# A minibinder against an AcrR family transcriptional regulator

The target, an AcrR family transcriptional regulator from Micrococcales: MPSQPRPPAQPVSHRGRRAGHSGTREALLDAARDQFADHGYDGASLRAIASQAQVDPGLIRHFFGSKQDLFNAAMEDRALITDRLMAAIAGPQDGIGARAVDAYLRLWEDEDTSPILMSMVRSAMTTDHGADLINEVIVARLAPHTEIGIDSEPARQITLAGAHLLGVAVSRSILKAPPLVEMSHEELVEALAPMVQETADRVIEALSGRDSGV

The starting binder, 72 residues long: MSELFKVIDEYLDERKDKRFENDEDYPSFFLATVKHLREKLPGIPFSDSLFLYVYFHFASYLKKNGFYRRRR

The two are predicted to dock like this:
Amino acid sequence: MPSQPRPPAQPVSHRGRRAGHSGTREALLDAARDQFADHGYDGASLRAIASQAQVDPGLIRHFFGSKQDLFNAAMEDRALITDRLMAAIAGPQDGIGARAVDAYLRLWEDEDTSPILMSMVRSAMTTDHGADLINEVIVARLAPHTEIGIDSEPARQITLAGAHLLGVAVSRSILKAPPLVEMSHEELVEALAPMVQETADRVIEALSGRDSGV
Amino acid sequence: MSELFKVIDEYLDERKDKRFENDEDYPSFFLATVKHLREKLPGIPFSDSLFLYVYFHFASYLKKNGFYRRRR
């Protein structure tokens, strides 16, 4: 094991409690999320994760398998991100562009969601699993439970808008491109909202007008 | 039609008398629809992309059927 030993003194945290078999698995997931958020995929170690969860490192292999398998499990529940995006778009079609862009940028700015997104982007550069997770965001994880096909015009328009927003977020938050860093949050929302609004308008019009081929 | 969109349509069909008195009614109605979906179809994970498609289907249904009215 190339892992580095950690001091055994684990402070009591709001999530550091140990429990039985199912609680041990959850403790490992919580610790993994923290470590991946703090250090990224490559910088997080299985030994540090196990130490934070106060469990034997061998339990990671038992419950999850590889580091990559643990990462995927830790990022599987994105309820916080989903809830924030859902709350932002919950509203009339008018103004949805500004609400969506505002919420999207805040995910990259806020300390409780930004590390998750940054970890996903970093992992996409180095692993197929990371690329799969980013494709879920960009491609709008093609709706296997809907009738909207991946090659449909709505899916294309939504994916293009998502790719554009991701590109802006990566350029600003990771690459630190000076023109984007110098723009305020409000300036960015104003600049990007029209494109997102137009996409939403076009998608909704296409869906509402397409009961026939006329 | 997908099972998800069918559940949405059935929920909205039962509420065709809904009146939108102001913009605050729309978000409440959408969130109630999502809650209904989660209760009716608990095995479907509600991912980022899925909520976007649910929103667009919901919005198009309201527009097509004259639910949402901006006039006073």
């Amino acid at each position: 094991m190339p892992s580095q030993p950690r001091p055994p003194a684990q402070p009591v945290s709001h999530r550091g409690r140990r429990a039985g078999h199912s609680g041990t698995r959850e403790a490992l997931l919580d610790a993994a999320r923290d470590q991946f958020a703090d250090h990224g995929y490559d910088g997080a170690s299985l030994r540090a994760i196990a130490s934070q969860a106060q469990v034997d490192p061998g339990l990671i292999r038992h419950f999850f398998g590889s580091k990559q398998d643990l990462f995927n499990a830790a990022m599987e529940d994105r309820a916080l991100i989903t809830d924030r995006l859902m709350a932002a778009i919950a509203g009339p079609q008018d103004g949805i562009g500004a609400r969506a862009v505002d919420a999207y940028l805040r995910l990259w700015e806020d300390e409780d969601t930004s590390p998750i997104l940054m970890s996903m982007v970093r992992s996409a550069m180095t692993t197929d699993h990371g690329a799969d997770l980013i494709n879920e965001v960009i491609v709008a994880r093609l709706a296997p439970h809907t009738e909207i096909g991946i090659d449909s015009e709505p899916a294309r328009q939504i994916t293009l808008a998502g790719a554009h927003l991701l590109g802006v977020a990566v350029s600003r938050s990771i690459l630190k491109a000076p023109p984007l860093v110098e723009m305020s949050h409000e300036e960015l929302v104003e600049a990007l909202a029209p494109m997102v609004q137009e996409t939403a308008d076009r998608v909704i019009e296409a869906l509402s007008g397409r009961d026939s081929g006329v | 039609m997908s099972e998800l969109f069918k559940v949405i349509d059935e929920y909205l069909d039962e509420r065709k008398d809904k009146r939108f008195e102001n913009d605050e009614d729309y978000p409440s109605f959408f969130l109630a629809t999502v809650k209904h979906l989660r209760e009716k179809l608990p095995g479907i994970p509600f991912s980022d992309s899925l909520f976007l498609y649910v929103y667009f289907h919901f919005a198009s249904y309201l527009k097509k059927n004259g639910f949402y009215r901006r006039r006073r």

The site combines two largely nonpolar helical surfaces of the target, around M86 and I204, with loops around P92 and H145. The binder's second and third helices cover much of it, while its N-terminus lies beside the target's E147.

All structures and binding effects described here are computed, not measured. Each trial mutates the template, the best design so far, and is judged against it.

## Trial 1: F5→L and A59→P

With F5→L and A59→P, the complex is predicted to be far less stable, and no reliable binding geometry emerges. In the template, F5 rests on the target's T146 and I148, and A59 on its I204. Proline lacks a backbone amide hydrogen and may disrupt the third helix, though its effect cannot be separated from the leucine's.

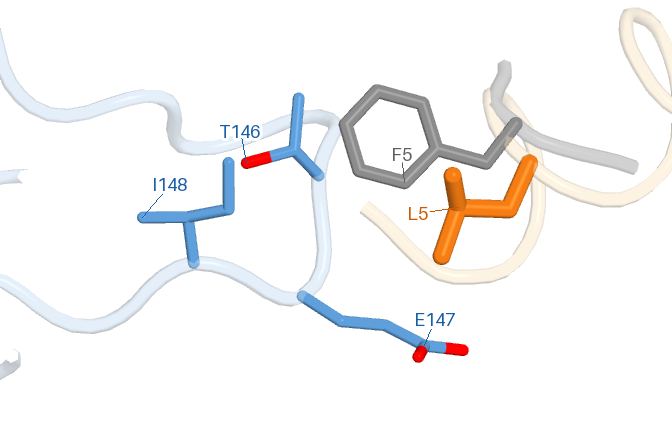
F5→L, laid onto the template's pose beside target residues T146, E147 and I148, with the old side chain gray, the new one orange and the target blue. Here and below, any dashes link polar atoms that lie close in one sampled model; the text follows the consensus of the predictions, so the two can differ.

## Trial 2: Y26→Q and K64→Y

Predicted binding after Y26→Q and K64→Y is worse than the template's, and the binder's placement becomes uncertain. The ring of Y26 covers the target's G91 and P92, while K64 touches its S208. Glutamine may be a poor substitute for a flat ring against proline, but either mutation could be responsible.

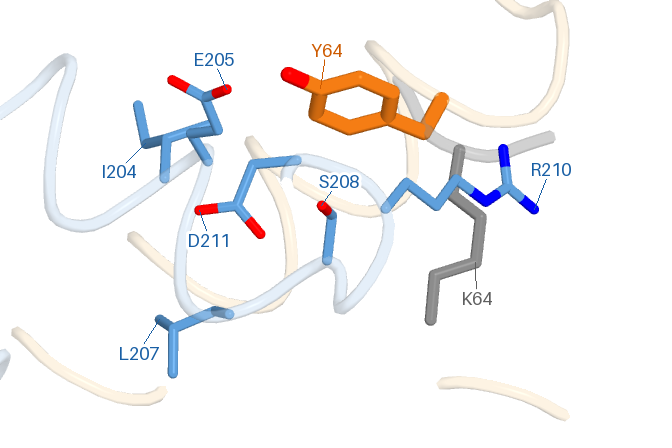
K64→Y near target residues I204, L207, S208 and D211.

## Trial 3: S49→A and A59→L

S49→A and A59→L are expected to weaken the complex greatly, leaving no dependable model of it. Alanine cannot make the hydroxyl hydrogen bond that S49 offers the backbone of the target's R141, and leucine may crowd the target's I204. Both replacements of A59 fare badly, which hints at a need for alanine, although neither is tested alone.

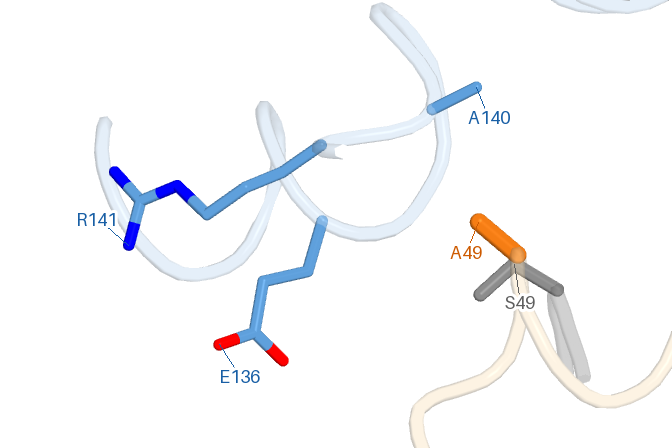
S49→A beside target residues E136, A140 and R141.

## Trial 4: F5→G and H57→R

In silico, F5→G and H57→R should raise affinity. Glycine gives up the phenylalanine's packing on the target's T146 and I148. H57 only grazes the target's L207, whereas the longer, positive R57 forms a salt bridge with its E147. That carboxylate also gains a hydrogen bond from the binder's S2, while losing its bonds to the backbone of M1 and S2.

The charge pair plausibly drives the gain, perhaps with glycine making room. Both mutations enter the template.

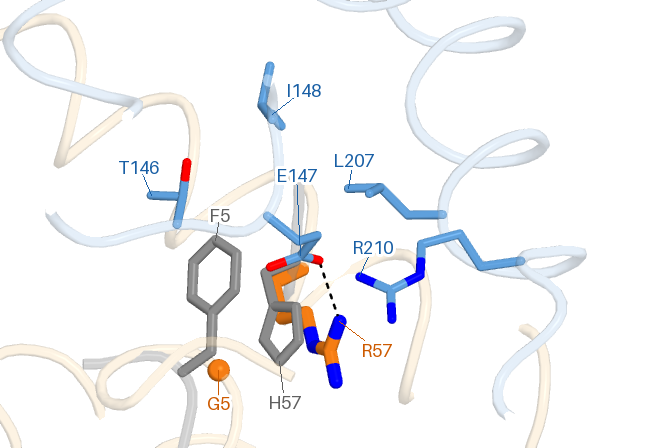
F5→G and H57→R with target residues T146, E147, I148 and L207.

## Trial 5: S47→D and L50→T

For the variant with S47→D and L50→T, predicted affinity declines sharply and the binder finds no settled position. In the template, S47 touches the target's R141, and L50 lies against its L142 and H145. Threonine offers less nonpolar surface, while aspartate might be expected to suit an arginine, so these contacts give only a partial explanation.

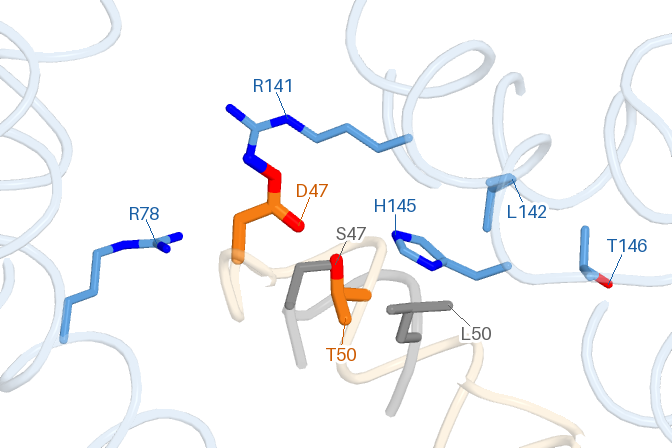
S47→D and L50→T near target residues R141, L142 and H145.

## Trial 6: S47→D, F56→L and Y61→Q

At first look, S47→D, F56→L and Y61→Q seem very harmful to predicted binding, with no trustworthy complex to inspect. The template's F56 sits among the target's I158, A200, V203 and I204, a patch that leucine would fill less fully. Y61 has no lasting contact with the target, so any effect there may act through the binder's fold. No single mutation can be blamed.

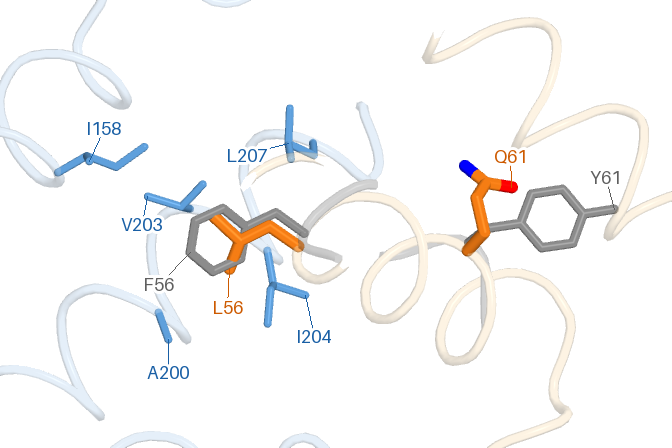
F56→L and Y61→Q with target residues I158, A200, V203 and I204.

## Trial 7: F30→I, S49→W and S60→Q

If the binder acquires F30→I, S49→W and S60→Q, the modelled complex becomes much less stable and its arrangement uncertain. F30 covers the target's M86 and A90, S49 touches its L142, and S60 nestles against its I204 and L207 while hydrogen bonding to S208. Enlarging both serines may hold the third helix away from the target, and losing the ring could add to the cost.

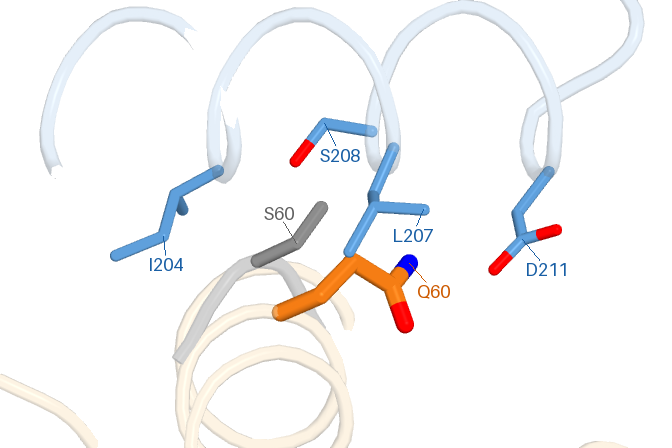
S60→Q beside target residues I204, L207 and S208.

## Trial 8: Y53→Q, K64→R and Y68→E

After Y53→Q, K64→R and Y68→E, computed binding falls below the template's. Q53 stays against the target's T146 and I148, but hydrogen bonds to T146 where the tyrosine bonds to E147. E68 only brushes the target's P92, on which Y68 rests. R64 improves on the lysine's faint contact by bonding to the backbone of the target's L207 and S208, though the binder's S60 loses its own bond to that backbone. The new hydrogen bonds apparently do not repay the loss of the aromatic rings.

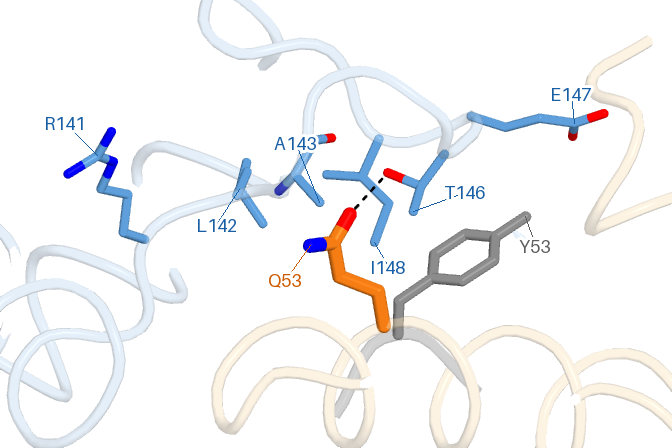
Y53→Q with target residues L142, T146, E147 and I148.

## Trial 9: S2→R and P27→Y

S2→R and P27→Y are expected to weaken the complex severely, and no convincing docked structure results. S2 hydrogen bonds to the target's E147, already paired with the binder's R57, and P27 sits against the target's A90. Both replacements are much larger, so crowding at either place is a possible cause.

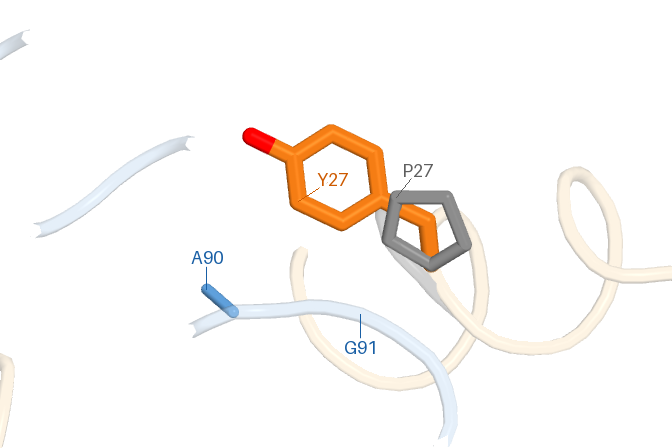
P27→Y beside target residues A90 and G91.

## Trial 10: F30→W and L31→I

In the model, F30→W and L31→I should lower affinity substantially, and the binding mode is unresolved. Both original residues touch the target's M86, with F30 also reaching its A90. The replacements remain hydrophobic, which suggests that shape matters: tryptophan is bulkier, and isoleucine branches close to the helix backbone.

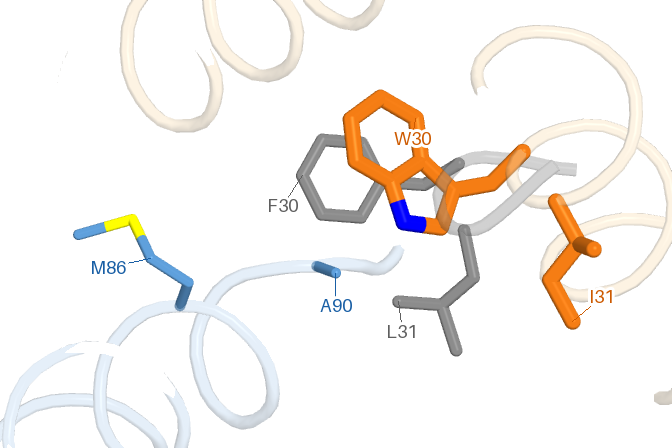
F30→W and L31→I with target residues M86 and A90.

## Trial 11: V34→Q, Y55→F and S60→W

For the variant with V34→Q, Y55→F and S60→W, computed affinity drops steeply and no clear fit is found. Glutamine puts a polar group where V34 meets the target's M86. Phenylalanine lacks the hydroxyl with which Y55 bonds to the backbone of the target's G91 and Q93. Tryptophan adds great bulk beside the target's I204, L207 and S208. Any of these could account for the loss.

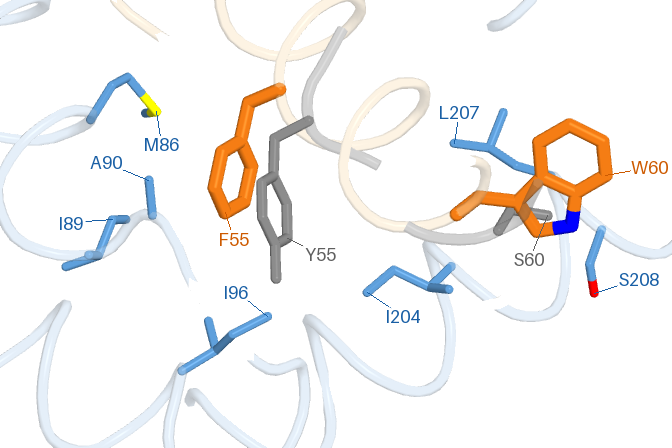
Y55→F and S60→W with target residues I89, I96, I204, L207 and S208.

## Trial 12: F51→L and S60→A

On a first assessment, F51→L and S60→A seem to help predicted binding. L51 keeps the contact with the target's M86 but loses the one with T82. A60 gives up the serine's hydrogen bonds to the target's S208, yet fits against I204, L207 and S208.

Those bonds thus appear dispensable. A small, helix-favoring residue may suit position 60, consistent with the glutamine and tryptophan trials, although L51 may share the credit. Both mutations are carried forward.

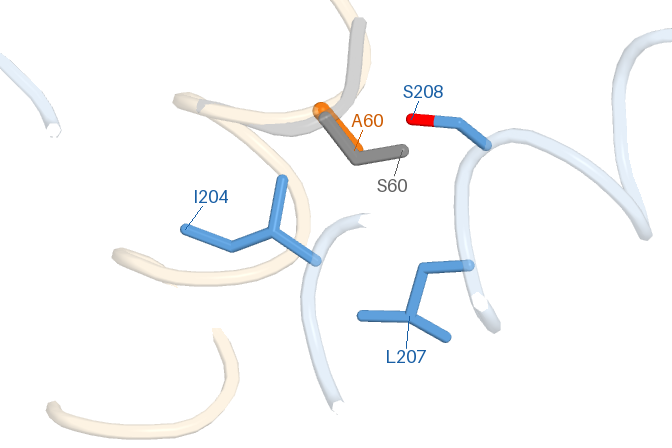
S60→A against target residues I204, L207 and S208.

## Trial 13: S47→D, L50→T and F56→L

With S47→D, L50→T and F56→L, the complex is predicted to be more stable. D47 turns a glancing contact with the target's R141 into a salt bridge, and the binder's D48 also pairs with that arginine. T50 lets go of the target's L142 and H145, while L56 retains V203 and I204 but loses I158 and A200. Elsewhere, the binder's L4 reaches the target's H145, and its F46 reaches T82.

All three mutations appear in trials 5 or 6, where predicted binding collapses. The combination differs here and the template now has L51 and A60, so their value seems to depend on context. They join the template.

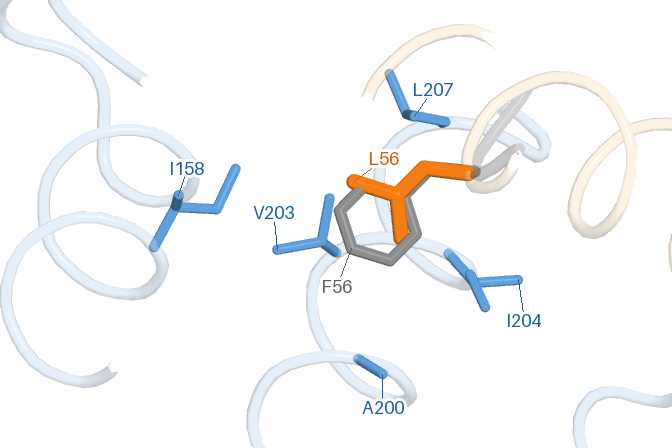
F56→L with target residues I158, A200, V203 and I204.

## Trial 14: L31→K and P45→D

Modelled binding after L31→K and P45→D is weaker than the template's. K31 loses the leucine's contact with the target's M86, and neither residue at position 45 touches the target consistently. The binder's F30 shifts from the target's I89 to M86, and the new contacts of L4 and F46 disappear. Removing the proline may loosen the loop that carries F46.

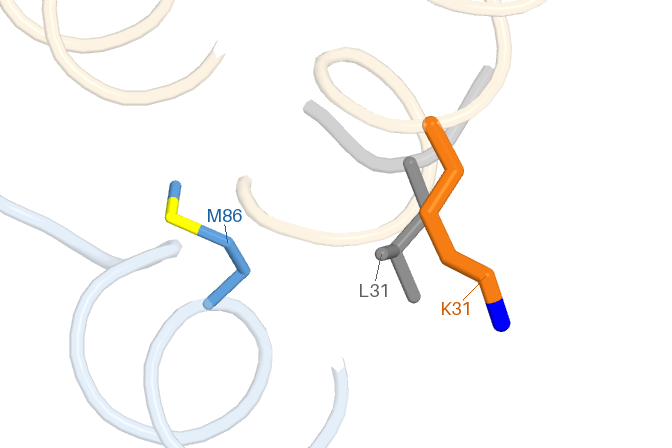
L31→K beside target residue M86.

## Trial 15: P27→A, L31→K and D48→P

P27→A, L31→K and D48→P are expected to strengthen the complex. A27 preserves the contact with the target's A90, and K31 moves from its M86 to A90 as the binder's F30 picks up M86. P48 trades the salt bridge with the target's R141 for nonpolar contact with L85.

Proline is often well tolerated at the start of a helix, as here, unlike the mid-helix setting of position 59. Since K31 features in both a loss and a gain, its own contribution is unclear. The template takes all three mutations.

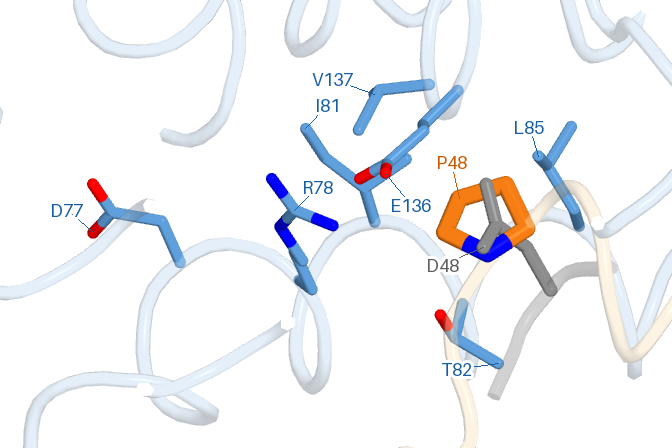
D48→P near target residues I81, T82 and L85.

## Trial 16: Y26→N and F30→V

In silico, Y26→N and F30→V should greatly lower affinity, and the binder can no longer be placed with confidence. Y26 covers the target's G91 and P92, and F30 spans its M86, I89 and A90. The shorter side chains probably leave this surface exposed. Every variant that replaces either ring fares worse, though always with other mutations present.

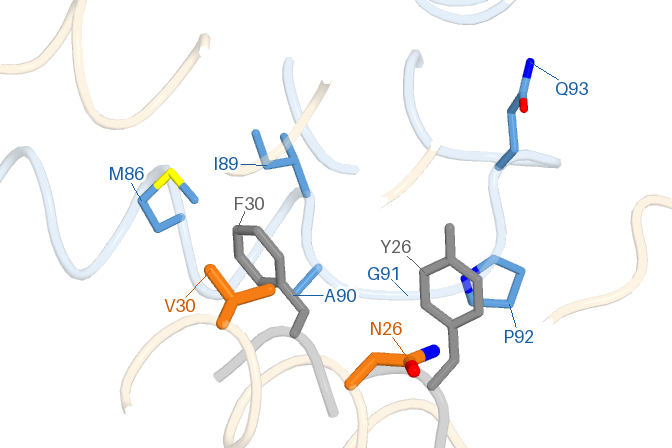
Y26→N and F30→V with target residues M86, I89, A90, G91 and P92.

## The final design

The best design overall comes from trial 15 and is predicted to bind far better than the starting binder: MSELGKVIDEYLDERKDKRFENDEDYASFFKATVKHLREKLPGIPFDPSTLLYVYLRFAAYLKKNGFYRRRR

It carries F5→G, P27→A, L31→K, S47→D, D48→P, L50→T, F51→L, F56→L, H57→R and S60→A.

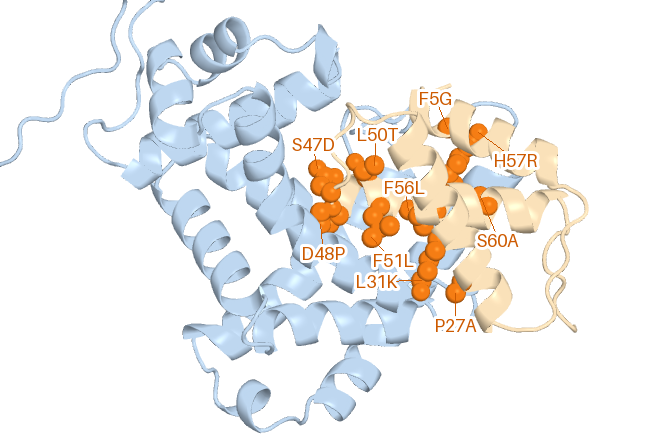
The whole final complex, with the target pale blue, the binder pale orange and the side chains that differ from the start as orange spheres.

## What the target wants from a binder

Because the mutations come in groups, preferences at single positions are inferences. The predictions favor nonpolar cover for the target's L85, M86, I89 and A90, supplied by the binder's F30, V34, P48 and L51. They also favor tyrosines at binder positions 26, 55 and 68 around the target's G91–Q93 loop, with Y55 hydrogen bonding to its backbone.

Against the target's V203–S208 stretch, the favored arrangement is leucine at binder position 56 and alanines at 59 and 60. Nearby, the binder's K63 and K64 pair with the target's E205 and D211. The target's E147 is well served by the binder's R57, with hydrogen bonds from S2 and Y53. The case for the binder's D47 is less secure: in the final model it no longer bridges to the target's R141 and lies near the like-charged E136.

The predictions argue against bulk at binder positions 27, 59 and 60, proline in the middle of the third helix, and replacing the rings of Y26, F30, Y53 or Y55.